The binder covers a helical face of the lysozyme inhibitor LprI-like N-terminal domain-containing protein from Herbaspirillum, where leucine, methionine and tyrosine side chains lie among charged ones, many of them arginines.

Target sequence: MKALLRSLSLLGALLVLGSQAAQAADCTKAATQAEMNACASQTLTQSDADLNATYMAYRDKLDRARQNELREVQLAWLKYRDLSCRFESAASAGGSVAATVRQTCLAEKTRQRTDELKALAGCQEGDVACVR

Starting minibinder: KKKKKKDKDDDDDDDELLAFANKLISSIKSGANPSSKADLRSEAKSYLSFFLAERAYFNISPEGAAKFKKKWDEFFKKIASLSDDDLDDFFKSN

Co-folded model of the target and the binder:
Amino acid sequence: MKALLRSLSLLGALLVLGSQAAQAADCTKAATQAEMNACASQTLTQSDADLNATYMAYRDKLDRARQNELREVQLAWLKYRDLSCRFESAASAGGSVAATVRQTCLAEKTRQRTDELKALAGCQEGDVACVR
Amino acid sequence: KKKKKKDKDDDDDDDELLAFANKLISSIKSGANPSSKADLRSEAKSYLSFFLAERAYFNISPEGAAKFKKKWDEFFKKIASLSDDDLDDFFKSN
Repeated sequence: MKALLRSLSLLGALLVLGSQAAQAADCTKAATQAEMNACASQTLTQSDADLNATYMAYRDKLDRARQNELREVQLAWLKYRDLSCRFESAASAGGSVAATVRQTCLAEKTRQRTDELKALAGCQEGDVACVR
Repeated sequence: KKKKKKDKDDDDDDDELLAFANKLISSIKSGANPSSKADLRSEAKSYLSFFLAERAYFNISPEGAAKFKKKWDEFFKKIASLSDDDLDDFFKSN
């Protein structure tokens, strides 16, 4: 019992310390290129989490055939996102800001996809464009 | 194109999950040239996040799930430890 309680306390403390100690506060406070890169990476990670939560919620509304189709669409979208941002960030290639520019692009496209899935999930009954 | 019909056994779901994981790896390799290590790491994490979301839908065995997670954790760790030159070789060799 004591070891279990200690393990829970350590995990809680570790998570809190990791969240506060390792991160740039927000992108408005990022002053160095390393801080800007870390902030862009964190933003992308948060955007991925929101996308996948939205994707799972929408998938749960679909039958198996539609779920399989959505999986293929999402995989194709990931490839589109990666290639598109690589293309759009090519002008900054070799510069110190290239990683920040690309990751910001990835995060923004990921946010846009999340909005698309939210719109599909919130589709009104009777709408002919509504996927069930 | 061989489809096993064993009434949704764990083996069938494990096979489907493996096929999906292979599609993700193939997509990473075909879309990512290793000119930016940070971008490859971020892209691979996005694919793993998507894989984990899809995995929750499958009825895979606990052993199968642990094996896939270990392989994907090793994949992340390997990308993180490689130089940009070594990343090029890594994606070409696979």

Two binder helices and the loop between them meet this face. Each round makes substitutions in the parent, the best design so far. All structures and outcomes are computed from modelled interfaces, not measured.

## Round 1

What happens when Y47W and A53F enlarge two side chains on the second helix? The variant scores far below the parent. Tyr47 lay against target Leu75 and Leu78, and Ala53 against target Asn52 and Met56. No reliable pose emerges, perhaps because the larger rings cannot fit.

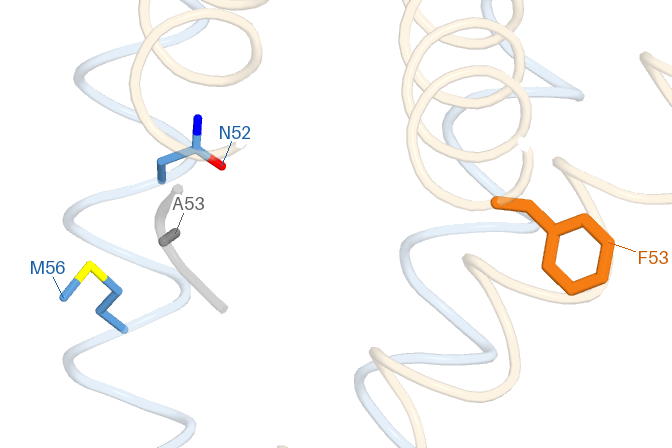
A53F on the parent's pose near target Asn52 and Met56, with the old side chain gray, the new orange and target residues blue. Throughout, dashed lines are the polar contacts of just the one model drawn; only those that persist from model to model count as bonds in the text.

## Round 2

How do Y47A and E54F fare on that helix? They are computed to be strongly unfavorable, leaving the binder's placement uncertain. Glu54 formed salt bridges with target Arg59 and Arg71 and a hydrogen bond with target Tyr55. Phenylalanine can supply neither, while alanine removes the binder's Tyr47 ring.

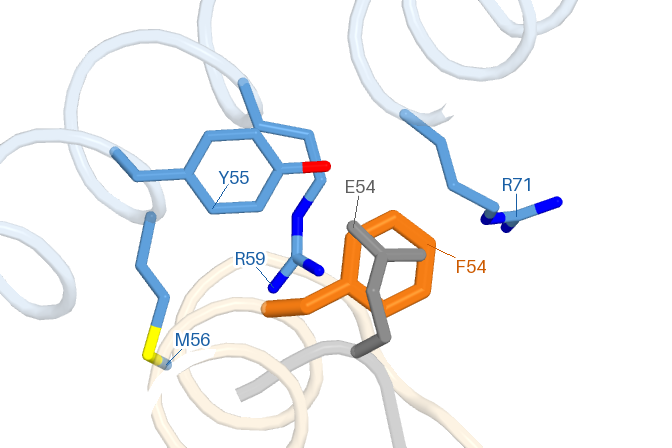
E54F on the parent's pose near target Tyr55, Arg59 and Arg71.

## Round 3

What about G31Y on the first helix and Y57F on the second? The pair scores far above the parent and is carried forward. Where glycine only grazed the surface, Tyr31 rests against target Lys79, Asp82 and Leu83, hydrogen bonding to Asp82 and, through backbone, Arg86. Phe57 leaves target Gln67, keeps Arg59 and gains Met56 and Asp60. Better burial of either ring could explain the gain.

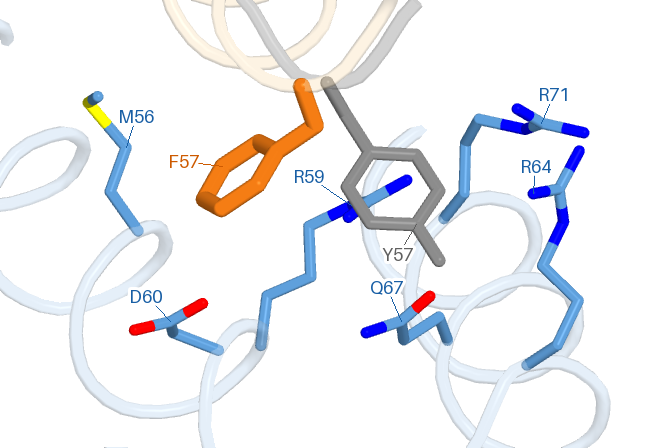
Y57F among target Met56, Arg59, Asp60 and Gln67.

## Round 4

Where do N33G in the loop and E43A, A53T and E54M on the second helix lead? They are expected to reduce affinity sharply, and no dependable complex results. Glu43 paired with target Arg86, and Glu54 with target Arg59 and Arg71. Losing those charges may hurt, as may branching at the binder's small Ala53.

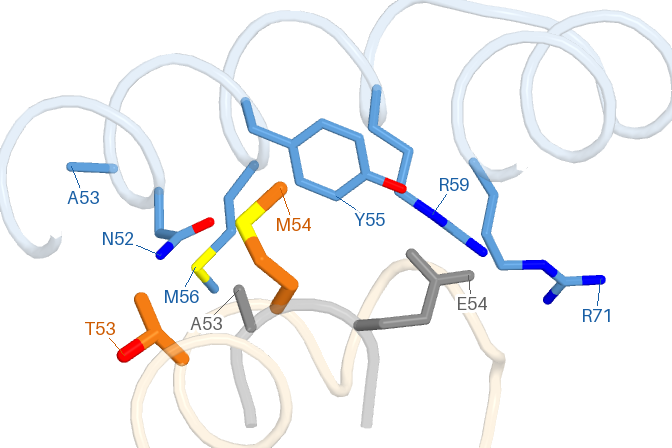
E54M and A53T on the parent's pose near target Met56, Arg59 and Arg71.

## Round 5

How does the binder respond to E16K, A32D, Y47W and F50L? It scores far below the parent and cannot be reliably placed. Glu16, on the first helix, paired with target Arg64 and Arg71, which lysine might repel. Tyr47 and Phe50 both touched target Leu78, but their effects cannot be separated here.

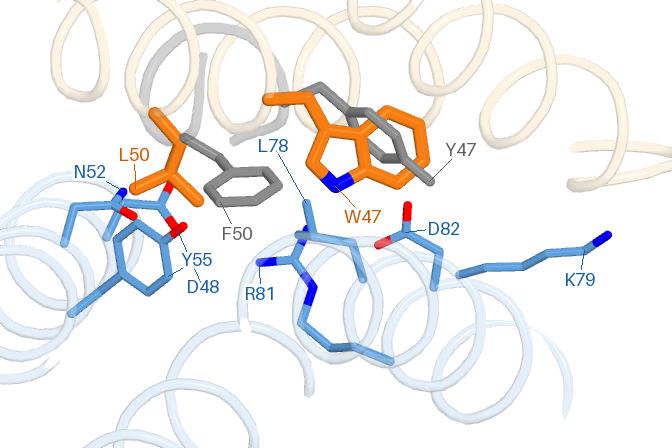
F50L and Y47W on the parent's pose near target Tyr55, Leu78 and Asp82.

## Round 6

What follows from D39Y, E43Y, K45R and F50K? The set is computed to be highly unfavorable, with no trustworthy pose. Asp39 and Glu43 formed salt bridges to target Arg102 and Arg86, respectively. Phe50 nestled among target Tyr55, Leu75 and Leu78, probably a costly place for lysine's charge.

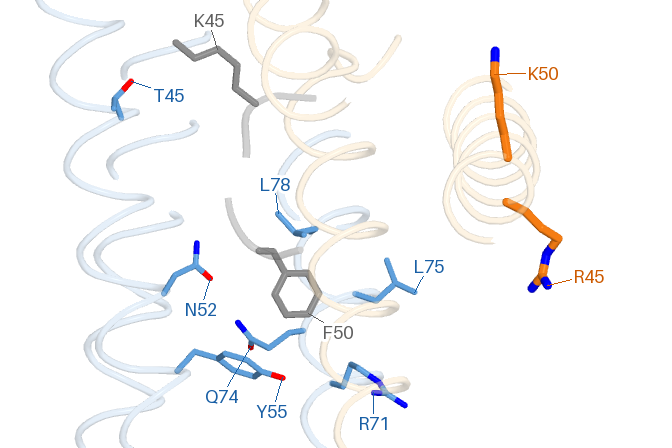
F50K and K45R on the parent's pose near target Thr45, Tyr55 and Leu78.

## Round 7

What if the loop takes A38E while the second helix takes S42P, S49G and F50L? This is expected to enhance affinity, and the variant becomes the parent. Ala38 had no lasting contact, whereas Glu38 bridges target Arg86 and Arg102. Pro42 packs against target Gln103 in place of serine's hydrogen bond, and Gly49 retains a bond to target Asn52 through backbone. Leu50 keeps target Tyr55, Gln74 and Leu78 but releases Arg71 and Leu75. The added charge pairing plausibly helps, though no substitution is isolated.

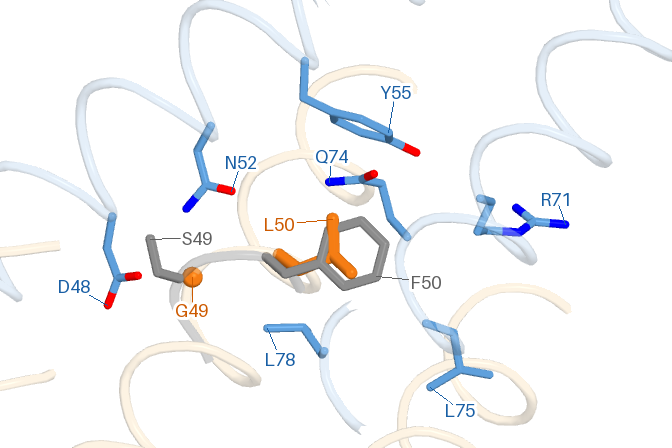
F50L and S49G beside target Asn52, Tyr55, Gln74 and Leu78.

## Round 8

How do E38Y and E43R compare with this parent? They score far below it, and the pose becomes uncertain. Both glutamates paired with target Arg102, so removing them and adding a positive charge probably turns attraction into repulsion.

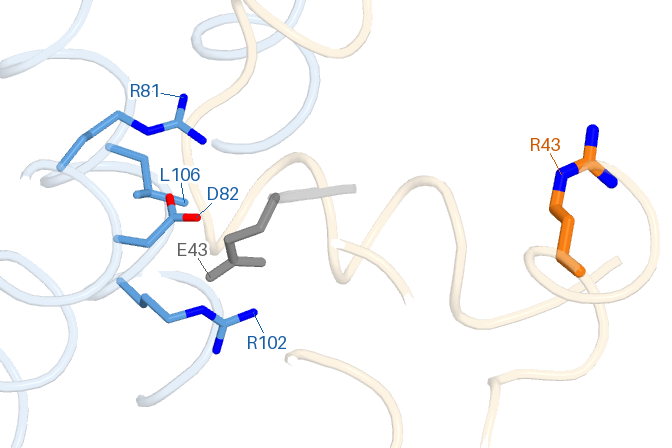
E43R on the parent's pose near target Asp82, Arg102 and Leu106.

## Round 9

What comes of F20M, K23R, E43Q and Y47K, spread over both helices? They are expected to reduce affinity greatly, yielding no credible placement. Phe20 leaned on target Arg71, while Lys23 and Glu43 paired with target Glu72 and Arg102, respectively. Tyr47 covered target Leu78 and hydrogen bonded to Asp82 and nearby backbone, a combination flexible lysine may reproduce poorly.

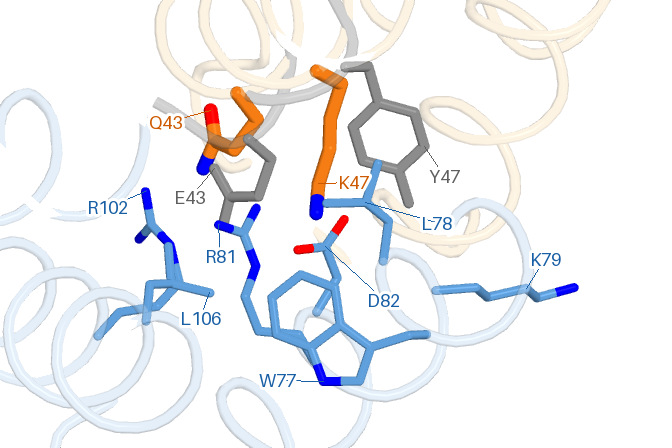
Y47K and E43Q on the parent's pose near target Leu78, Asp82 and Arg102.

## Round 10

What is the effect of S30E, D39A, E43S and E54Q? It is computed to be very unfavorable, and the arrangement is unresolved. Ser30 hydrogen bonded to target Lys79, Asp39 and Glu43 met target Arg102, and Glu54 bridged target Arg59 and Arg71. Neutralizing these acids likely weakens the match to the arginines.

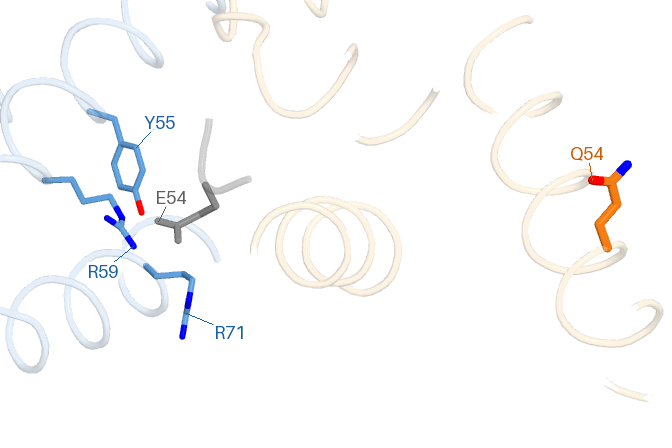
E54Q on the parent's pose near target Tyr55, Arg59 and Arg71.

## Round 11

How do F20Q, K23R and L24I on the first helix combine with F57A? The variant scores far below the parent. Gln20 adds hydrogen bonds to target Asn68, Arg71 and Glu72; Arg23 keeps target Glu72 but loses Leu75, which the binder's Ile24 still touches. Ala57 gives up the ring's packing against target Met56, Arg59 and Asp60. The new hydrogen bonds apparently cannot offset the losses.

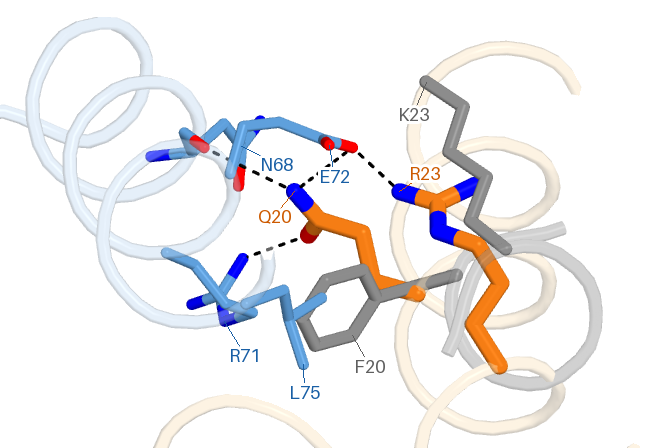
F20Q and K23R beside target Asn68, Arg71, Glu72 and Leu75.

## Round 12

What do K6E and E43M do? They score about level with the parent, which is retained. Binder position 6 makes no lasting contact either way. Met43 loses the salt bridge to target Arg102 but still lies against Asp82 and Leu106. Relief of repulsion from target Asp82 may balance that loss.

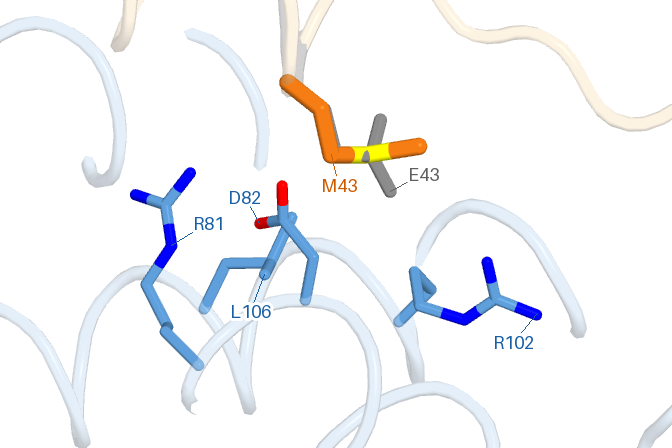
E43M beside target Asp82, Arg102 and Leu106.

## Round 13

What happens with two alanines, E16A and E38A? The design scores below the parent. Glu16 paired with target Arg71 and Glu38 with target Arg86 and Arg102, while neither alanine holds a contact. At least one of these acids therefore seems useful.

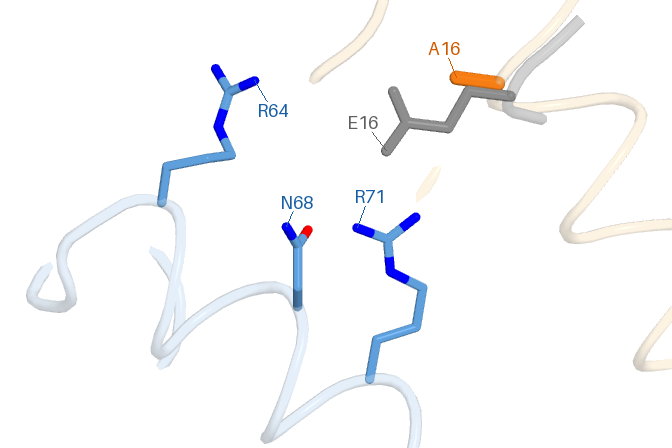
E16A near target Arg64, Asn68 and Arg71.

## Round 14

How do L40T in the loop and L50Y, A53P and F57V on the second helix turn out? They are computed to be strongly unfavorable, without a convincing pose. Leu50, Ala53 and Phe57 covered the patch around target Tyr55 and Met56. Proline within the helix may distort it, and valine offers less surface than phenylalanine.

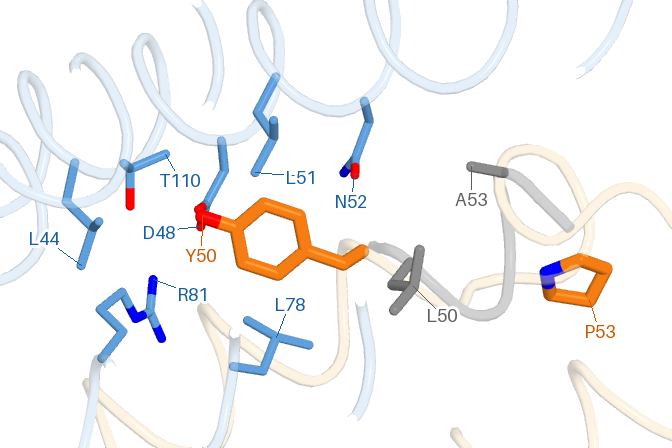
L50Y and A53P on the parent's pose near target Asp48, Asn52 and Leu78.

## Round 15

Where do K23F, E38I, E43Y and L50V leave the design? It scores far below the parent, its position on the target unclear. The replacements cannot form the salt bridges to target Glu72, Arg86 and Arg102, and valine may fall short of target Tyr55 and Leu78, which leucine reached.

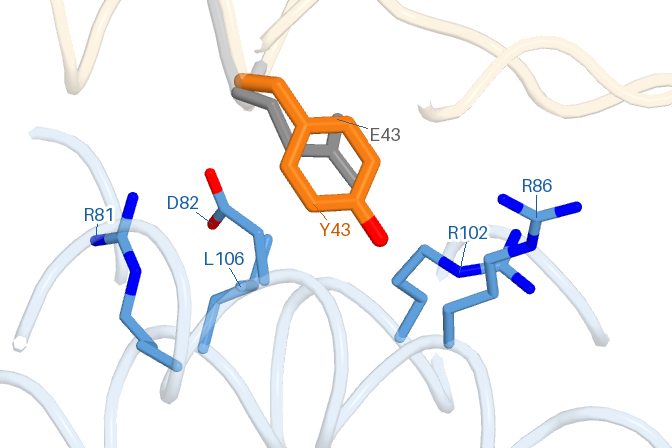
E43Y near target Asp82, Arg86, Arg102 and Leu106.

## Round 16

What about S30L and E54D, one on each helix? They are expected to reduce affinity greatly, and no reliable complex appears. Leucine cannot make serine's hydrogen bond to target Lys79. Aspartate keeps the charge but may be too short to engage target Tyr55, Arg59 and Arg71 together.

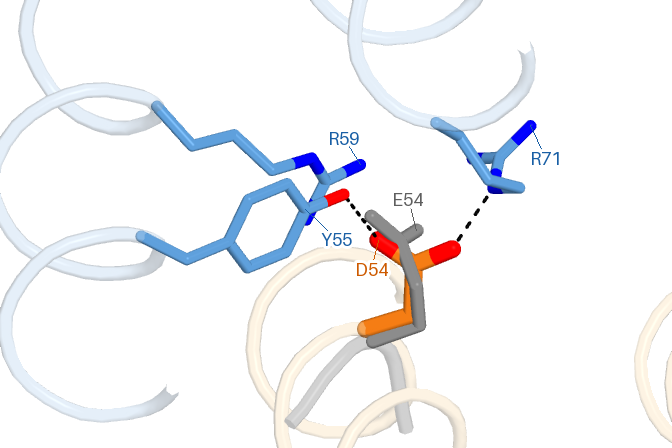
E54D near target Tyr55, Arg59 and Arg71.

## What the target wants

The best design comes from round 7, carries G31Y, A38E, S42P, S49G, F50L and Y57F, and scores far above the start.

Its sequence: KKKKKKDKDDDDDDDELLAFANKLISSIKSYANPSSKEDLRPEAKSYLGLFLAERAFFNISPEGAAKFKKKWDEFFKKIASLSDDDLDDFFKSN

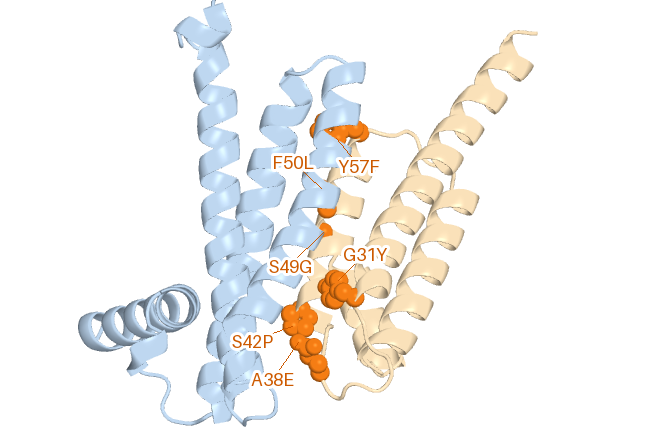
The final complex, with the target pale blue, the binder pale orange and side chains that differ from the start as orange spheres.

The predictions favor a second helix that lays Tyr47, Leu50, a small Ala53 and Phe57 across target Leu78, Tyr55 and Met56, with the binder's Tyr31 adding a ring and a hydrogen bond at target Asp82. They also favor glutamates at binder positions 16, 38 and 54 facing target arginines, supported by Lys23 opposite target Glu72 and Ser30 opposite target Lys79. Binder position 43 accepts glutamate or methionine.

Because substitutions came in groups, these preferences remain inferences. The predictions argue against positive charges at binder positions 47 and 50, bulk or proline at 53, small side chains at 57, and shortening or neutralizing Glu54.